Target, a bacterial dihydrodipicolinate synthase family protein: MTIGVSGDADAARGLNAGCDAWYSVIGGLFPEVALALTRAAQTGRAERAEQESQRLQPLWDLFAQHGGSLRVVAAAAARLGLTAPRNLPLPLRGLDAKERAQVATVIEDLQLHP

Starting design, a 74-residue minibinder: DEEDEKKALKLARTQTSRLKKYLKKEGIDSDYKIKLTLKNGIATVKYTDKNFILTTLFVIKNGGFFISTVIILN

Computed backbone of the complex, before any changes:
């Protein structure tokens, strides 16, 4: 039986509790973060996995502030030059300029740029 | 559309580069496989090692993008 975790903020906890699948949002743009967290959980370093998740708390806070990860990840992709500035299918509203600046700050603070 | 596929492929190549950079930093030189494919407008990156599989799908359509990642532990 496969037991999965979704919600990136819960991934460390889910993997440490024995989930064997993670339906990841951050793994697409920041696969190194997803691998680091998964490797820590898989090698029995539960505290290290949770510490890695705690370092990402500013990103989880953005997800919570904006009703989930979709609009935040879209802003991150545009900030990183990977997509055009408007990159969500209508009628979805992207983040405004102030909100995009918050995402840019978090990307810089967490060293998520390439 | 062909332009959308090029954009999806750009995302997939960028993700592959980040994976390789991380693996090099961690001293992981072998014992993994990364496969990038483009089929039916979907760019897929599959990272595999003995411990887990990370699969990401990238789609661009009409200016919107979609990313889906699943990590499966072995």
């Amino acid at each position: 039986m496969t037991i999965g975790v979704s919600g990136d903020a819960d991934a460390a906890r889910g993997l440490n509790a024995g989930c064997d699948a993670w339906y990841s949002v951050i793994g697409g743009l920041f696969p190194e973060v997803a691998l680091a967290l998964t490797r820590a959980a898989q090698t029995g370093r539960a505290e290290r996995a949770e510490q890695e998740s705690q370092r990402l708390q500013p990103l989880w806070d953005l997800f919570a502030q904006h009703g989930g990860s979709l609009r935040v990840v879209a802003a991150a992709a545009a900030r990183l030059g990977l997509t055009a500035p408007r990159n969500l299918p209508l009628p979805l509203r992207g983040l405004d300029a102030k909100e995009r600046a918050q995402v840019a700050t978090v990307i810089e603070d967490l060293q998520l740029h390439p | 559309d062909e332009e959308d596929e090029k954009k999806a492929l750009k995302l997939a190549r960028t993700q592959t580069s980040r994976l390789k950079k991380y693996l090099k930093k961690e001293g992981i030189d072998s014992d993994y496989k990364i496969k990038l494919t483009l089929k039916n407008g979907i760019a897929t990156v599959k990272y595999t090692d003995k411990n887990f599989i990370l699969t990401t799908l990238f789609v661009i359509k009409n200016g919107g993008f979609f990313i889906s990642t699943v990590i499966i532990l072995n």

The site had two main parts. Binder helix 1 lay across target Gly27 to Arg39 and the loop around target Leu82, while binder strand 4 formed backbone hydrogen bonds with target Asp20, Trp22, Ser24 and Asn87. All structures and binding changes here were computed, not measured at the bench. Each mutant was built on the baseline, the best design up to that point.

Lys21Arg changed a helix 1 residue that only grazed target Pro114. The mutant's predicted affinity was similar to the baseline's, and the edit was not kept. Arginine rested more fully against that proline, apparently to little benefit.

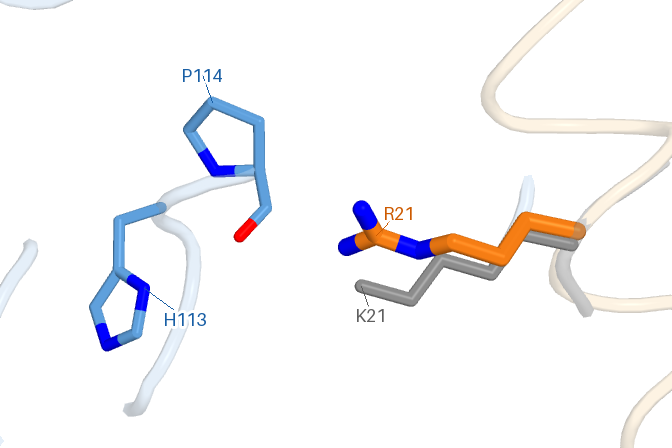
Lys21Arg near target His113 and Pro114, with the old side chain gray, the new one orange and target residues blue. Dashes in these pictures mark polar contacts in a single prediction; the text follows the consensus of the predictions, so the two can differ.

Tyr22Phe + Phe65Tyr exchanged two aromatics. Tyr22 in helix 1 had touched target Glu32, Leu35 and Ala36 and hydrogen-bonded to Arg39; Phe65 in strand 4 had touched target Val73, Ala74, Ala77, Thr83 and Asn87. Against the baseline, the pair likely tied on predicted binding and was set aside. Phe22 lost target Arg39, which formed a salt bridge with binder Asp49. Tyr65 traded the valine and alanine contacts for a hydrogen bond to the target Ala84 backbone. Gains and losses may have cancelled.

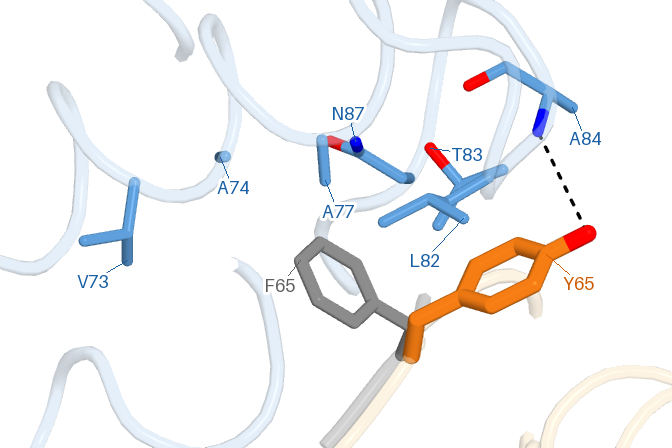
Phe65Tyr among target Val73, Ala74, Ala77, Thr83, Ala84 and Asn87.

Lys10Arg + Gln15Val replaced helix 1 residues that hydrogen-bonded to the target backbone, the lysine at Gly81 and the glutamine at Gly27 and Gly28. Predicted affinity went down, and the pair was dropped. Arg10 found no steady partner, and Val15 touched only target Pro31. The missing hydrogen bonds plausibly mattered, though neither edit was tested alone.

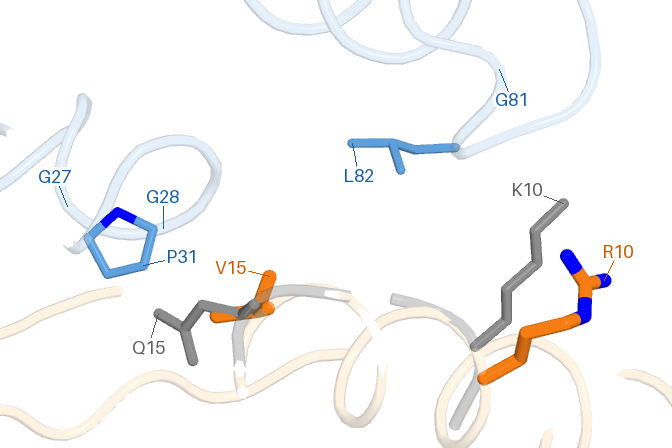
Lys10Arg + Gln15Val with target Gly27, Gly28, Pro31, Gly81 and Leu82.

Arg18Phe removed a helix 1 arginine that formed a salt bridge with target Glu32, hydrogen-bonded to the backbone of target Leu29 and Leu112, and lay against target Phe30 and Pro31. The edit left the modelled binding strength undisturbed, so the baseline stood. The ring made none of those polar bonds but covered target Pro31 and His113, and that burial may have compensated.

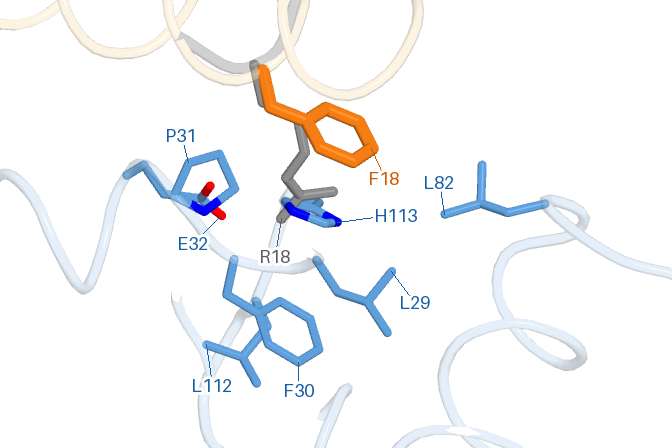
Arg18Phe beside target Leu29 to Glu32, Leu112 and His113.

Gly64Ala + Ile67Met altered strand 4, where the glycine had skimmed target Asn87 to Pro89 and the isoleucine had touched target Gly28 and Leu29. This mutant had higher predicted affinity and became the baseline. Ala64 and its binder neighbour Phe66 now both met target Pro89, while Met67 kept isoleucine's partners. Alanine may have added surface and steadied the strand, or flexible methionine may have fitted better; their shares could not be separated.

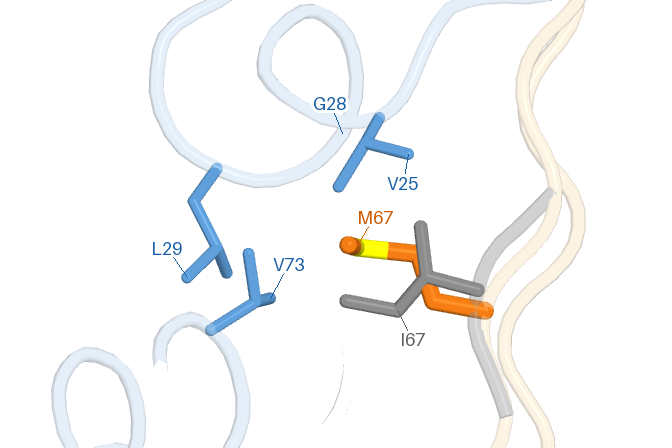
Ile67Met with target Val25, Gly28, Leu29 and Val73.

Leu19Phe + Thr69Pro changed a helix 1 leucine touching target Pro31 and Leu35, and a strand 4 threonine touching target Ser24 and Gly27 and hydrogen-bonded to the Gly28 backbone. Against the baseline, the pair likely lost on predicted binding and was discarded. Phe19 kept the same partners. Pro69 retained the backbone bond to target Ser24 and reached Val25, but lost the Gly28 bond. That loss, proline's rigidity or crowding by the larger Phe19 could each have contributed.

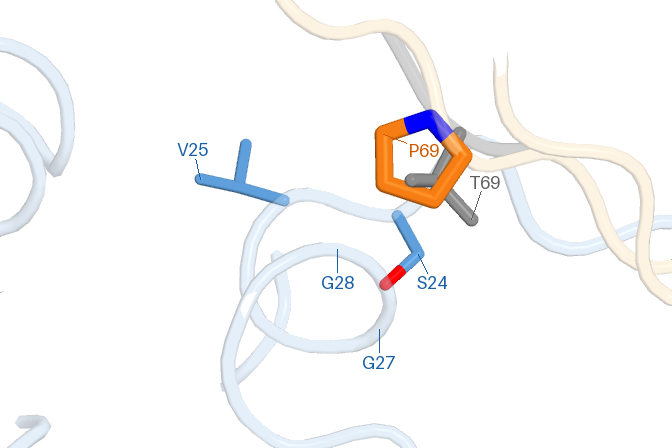
Thr69Pro with target Ser24, Val25, Gly27 and Gly28.

Leu38Phe enlarged a strand 1 residue with no lasting target contact. Predicted affinity stayed flat, and leucine was retained. Phenylalanine did not engage the target either, consistent with a position outside the interface.

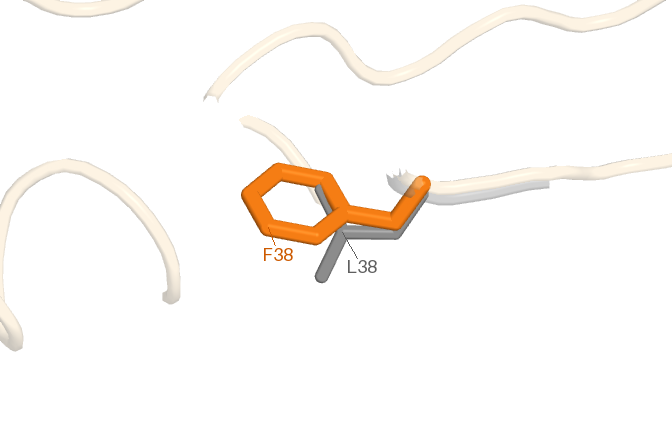
Leu38Phe, with no target residue near enough to draw.

Arg18Gln put a shorter, neutral side chain in place of the arginine that spanned target Leu29 to Glu32 and Leu112. Due to this edit, the modelled interaction was undermined, and arginine stayed. Glutamine kept the bond to target Leu29 and touched Pro31 and Pro114, but lost the salt bridge and the Leu112 bond. Binder Lys10, Tyr22 and Glu26 also lost polar links. Since phenylalanine had been tolerated, charge alone was an unlikely explanation; the position seemed to need a large side chain.

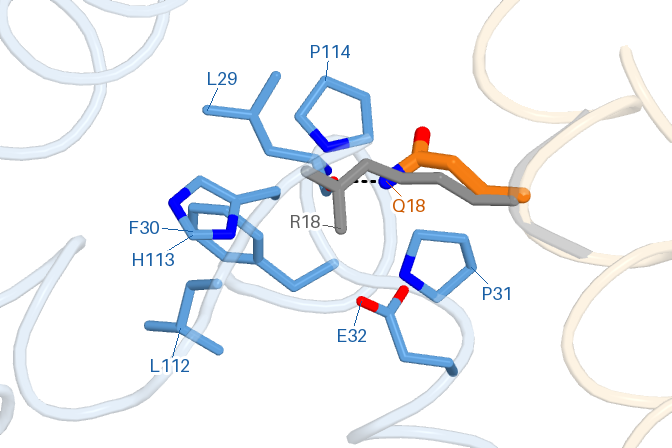
Arg18Gln near target Leu29 to Glu32 and Leu112 to Pro114.

Arg18Gln + Met67Ile replaced the same arginine and reverted the methionine lying against target Gly28 and Leu29. Predicted affinity was lower than the baseline's, so neither edit was kept. Gln18 again lacked the bridge to target Glu32, while Ile67 held methionine's partners. The glutamine could account for the decline, leaving the value of Met67 unresolved.

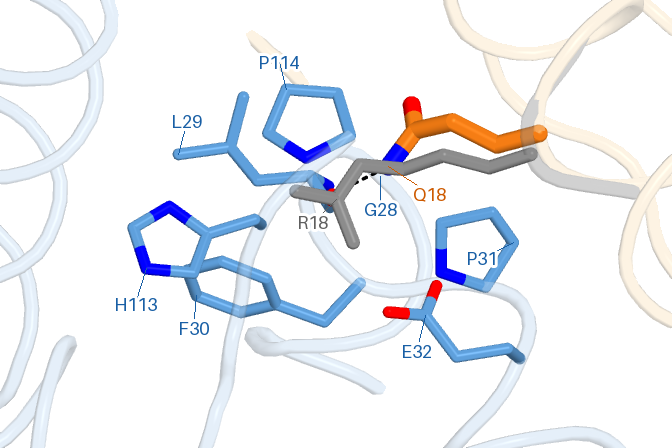
Arg18Gln in the double mutant, with target Gly28 to Glu32, His113 and Pro114.

Thr56Ser trimmed a strand 3 residue at the fringe of target Gly27 and Gly28. It likely tied with the baseline on predicted binding and was not adopted. Serine stayed equally peripheral, suggesting that the methyl group contributed little. Binder Gln15 lost its bond to target Gly28 without evident cost.

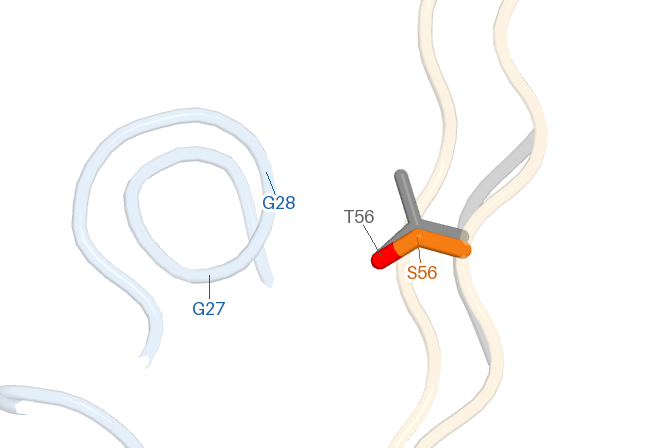
Thr56Ser beside target Gly27 and Gly28.

Thr14Ile + Tyr22Leu changed two helix 1 residues: the threonine on target Leu82, and the tyrosine across target Glu32, Leu35, Ala36 and Arg39. Predicted affinity went sharply down, and the pair was rejected. Ile14 still met target Leu82, but Leu22 no longer reached target Ala36 or Arg39, and binder Lys10, Gln15 and Arg18 also lost contacts. Given the earlier tie with Phe22, losing the aromatic ring was a plausible cause, although the bulkier Ile14 might also have shifted the helix.

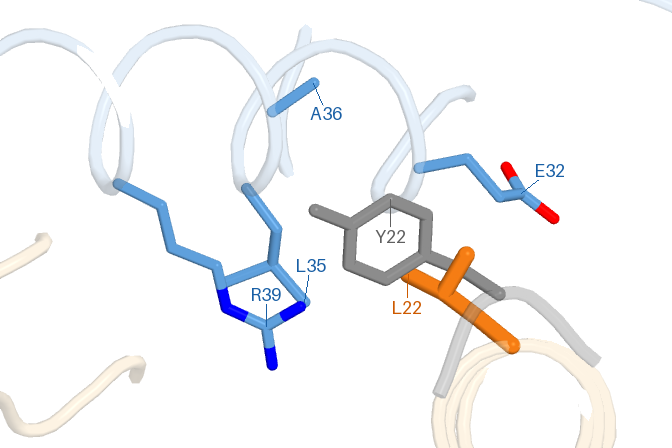
Tyr22Leu with target Glu32, Leu35, Ala36 and Arg39.

Lys7Tyr replaced an early helix 1 residue that had no stable contact with the target. Due to this edit, the modelled interaction was reinforced, and the mutant became the baseline. Tyrosine lay along target Leu82, Thr83 and Ala84, while binder Lys10 gained target Leu82 and binder Met67 gained target Val25. The broad ring probably extended the interface over loop surface that lysine had left uncovered.

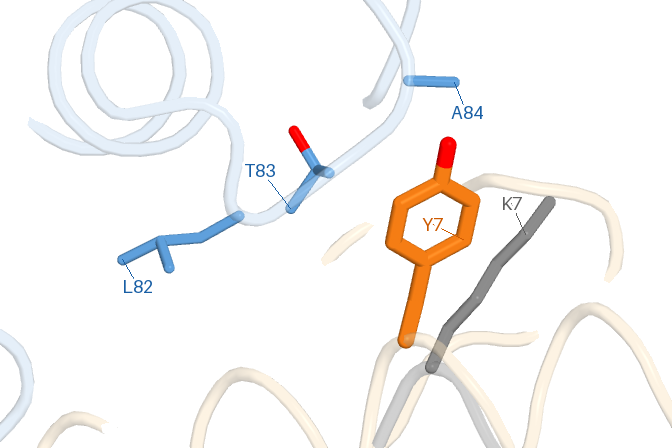
Lys7Tyr with target Leu82, Thr83 and Ala84.

Leu54Ala + Leu73Pro changed a strand 3 leucine on target Leu35 and a strand 4 leucine touching target Leu15, Asp20 and Gln42. The mutant had lower predicted affinity than the baseline and was dropped. Ala54 scarcely reached target Leu35, and Pro73 lost target Leu15 and the backbone bond to Asp20. Binder Asn51 also left target Gln42. Proline has no amide hydrogen to donate, so a frayed strand end and thinner packing were both plausible causes.

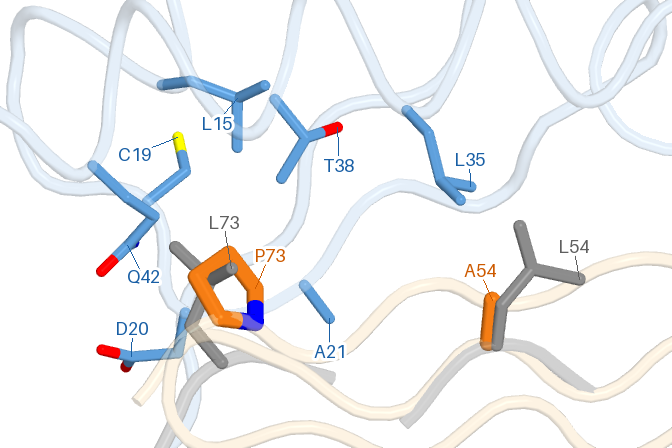
Leu54Ala + Leu73Pro with target Leu15, Asp20, Leu35 and Gln42.

Val70Ile lengthened a strand 4 side chain resting on target Tyr23. Against the baseline, it likely tied on predicted binding, and valine stayed. Isoleucine met the same ring and nothing new, so either branched residue seemed adequate.

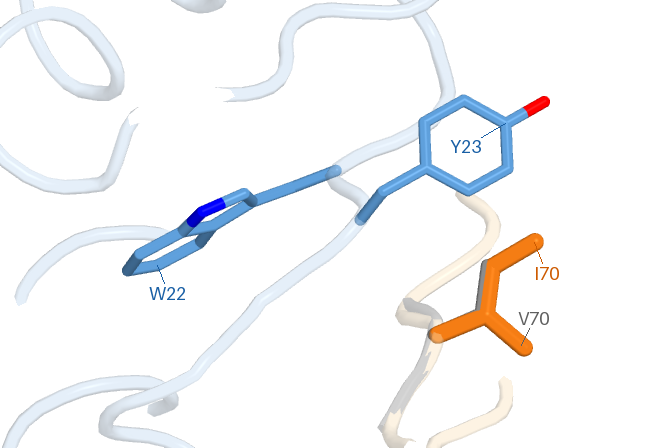
Val70Ile beside target Trp22 and Tyr23.

Phe65Leu removed the strand 4 ring seated among target Val73, Ala74, Ala77, Thr83 and Asn87. Predicted affinity was flat, leaving the baseline unchanged. Leucine kept only target Thr83 and the backbone bond to Asn87. The lost contacts did not explain a tie, though the backbone bond, shared by every residue tried here, may have mattered more than the ring.

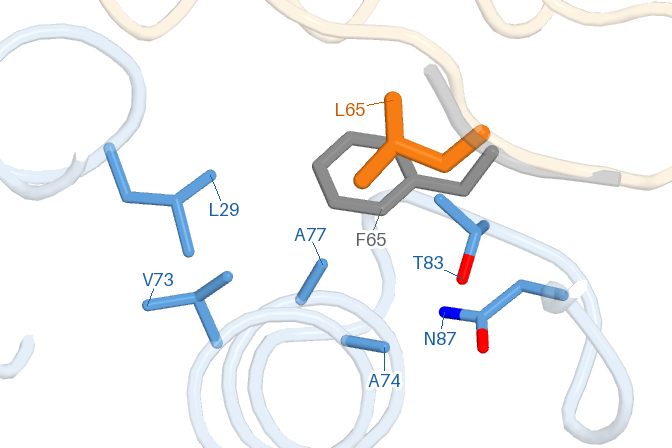
Phe65Leu among target Val73, Ala74, Ala77, Thr83 and Asn87.

Gln15Ile + Glu26Asp replaced the helix 1 glutamine bonded to target Gly27 and Gly28 and shortened the glutamate paired with target Arg39. The pair undermined the modelled interaction and was not kept. Ile15 touched target Leu29 and Pro31 without hydrogen bonds, and Asp26 lost target Arg39, which paired with binder Asp49 instead. Binder Tyr7 also came off its target loop, suggesting that the helix had shifted. Both mutants with an aliphatic residue at position 15 fared worse, though each carried a second edit.

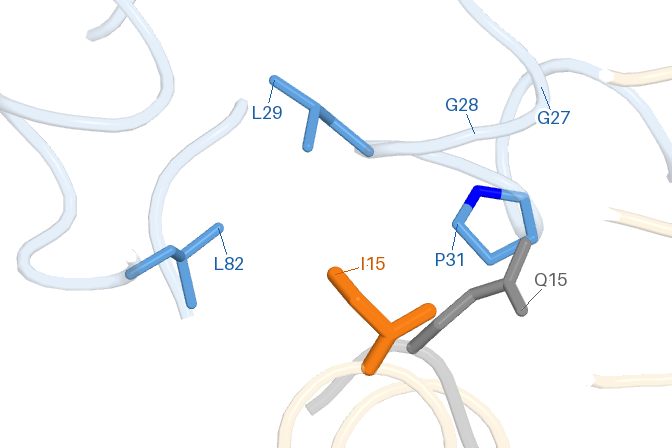
Gln15Ile with target Gly27, Gly28, Leu29, Pro31 and Leu82.

The best design carried Lys7Tyr + Gly64Ala + Ile67Met. Its predicted binding was far better than the starting design's, and its interface was modelled with confidence.

Final design: DEEDEKYALKLARTQTSRLKKYLKKEGIDSDYKIKLTLKNGIATVKYTDKNFILTTLFVIKNGAFFMSTVIILN

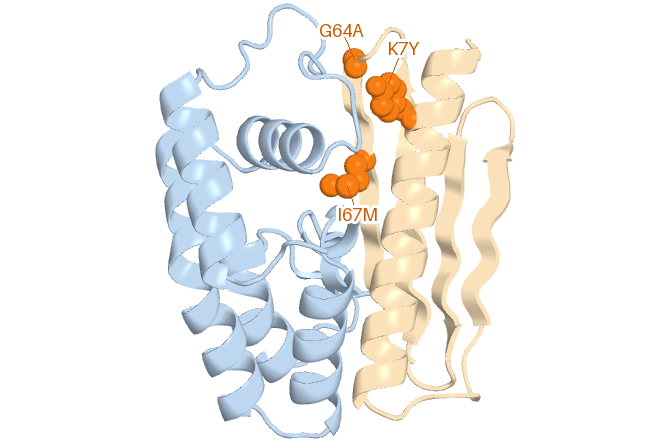
The final complex, with the target pale blue, the binder pale orange and the side chains that differ from the start as orange spheres.

Overall, the predictions favored a binder that paired a strand with the target backbone and laid large helix side chains beside it. The clearest single gain was tyrosine at binder position 7, covering target Leu82 to Ala84. Position 18, over target Pro31, accepted arginine or phenylalanine but fared worse with glutamine. Paired edits suggested keeping a hydrogen-bonding glutamine at 15 for target Gly27 and Gly28, an aromatic at 22 along target Glu32 to Arg39, and leucine at 54 against target Leu35.

On strand 4, the predictions favored alanine at 64, against target Pro89, together with methionine at 67, against target Gly28 and Leu29. Binder positions 65 and 70 tolerated other hydrophobic residues, and edits at the peripheral positions 21, 38 and 56 gained nothing. The changes to avoid, with the caveat that each came with another edit, were proline at 69 or 73, a branched aliphatic at 15, alanine at 54 and, above all, leucine at 22 combined with isoleucine at 14.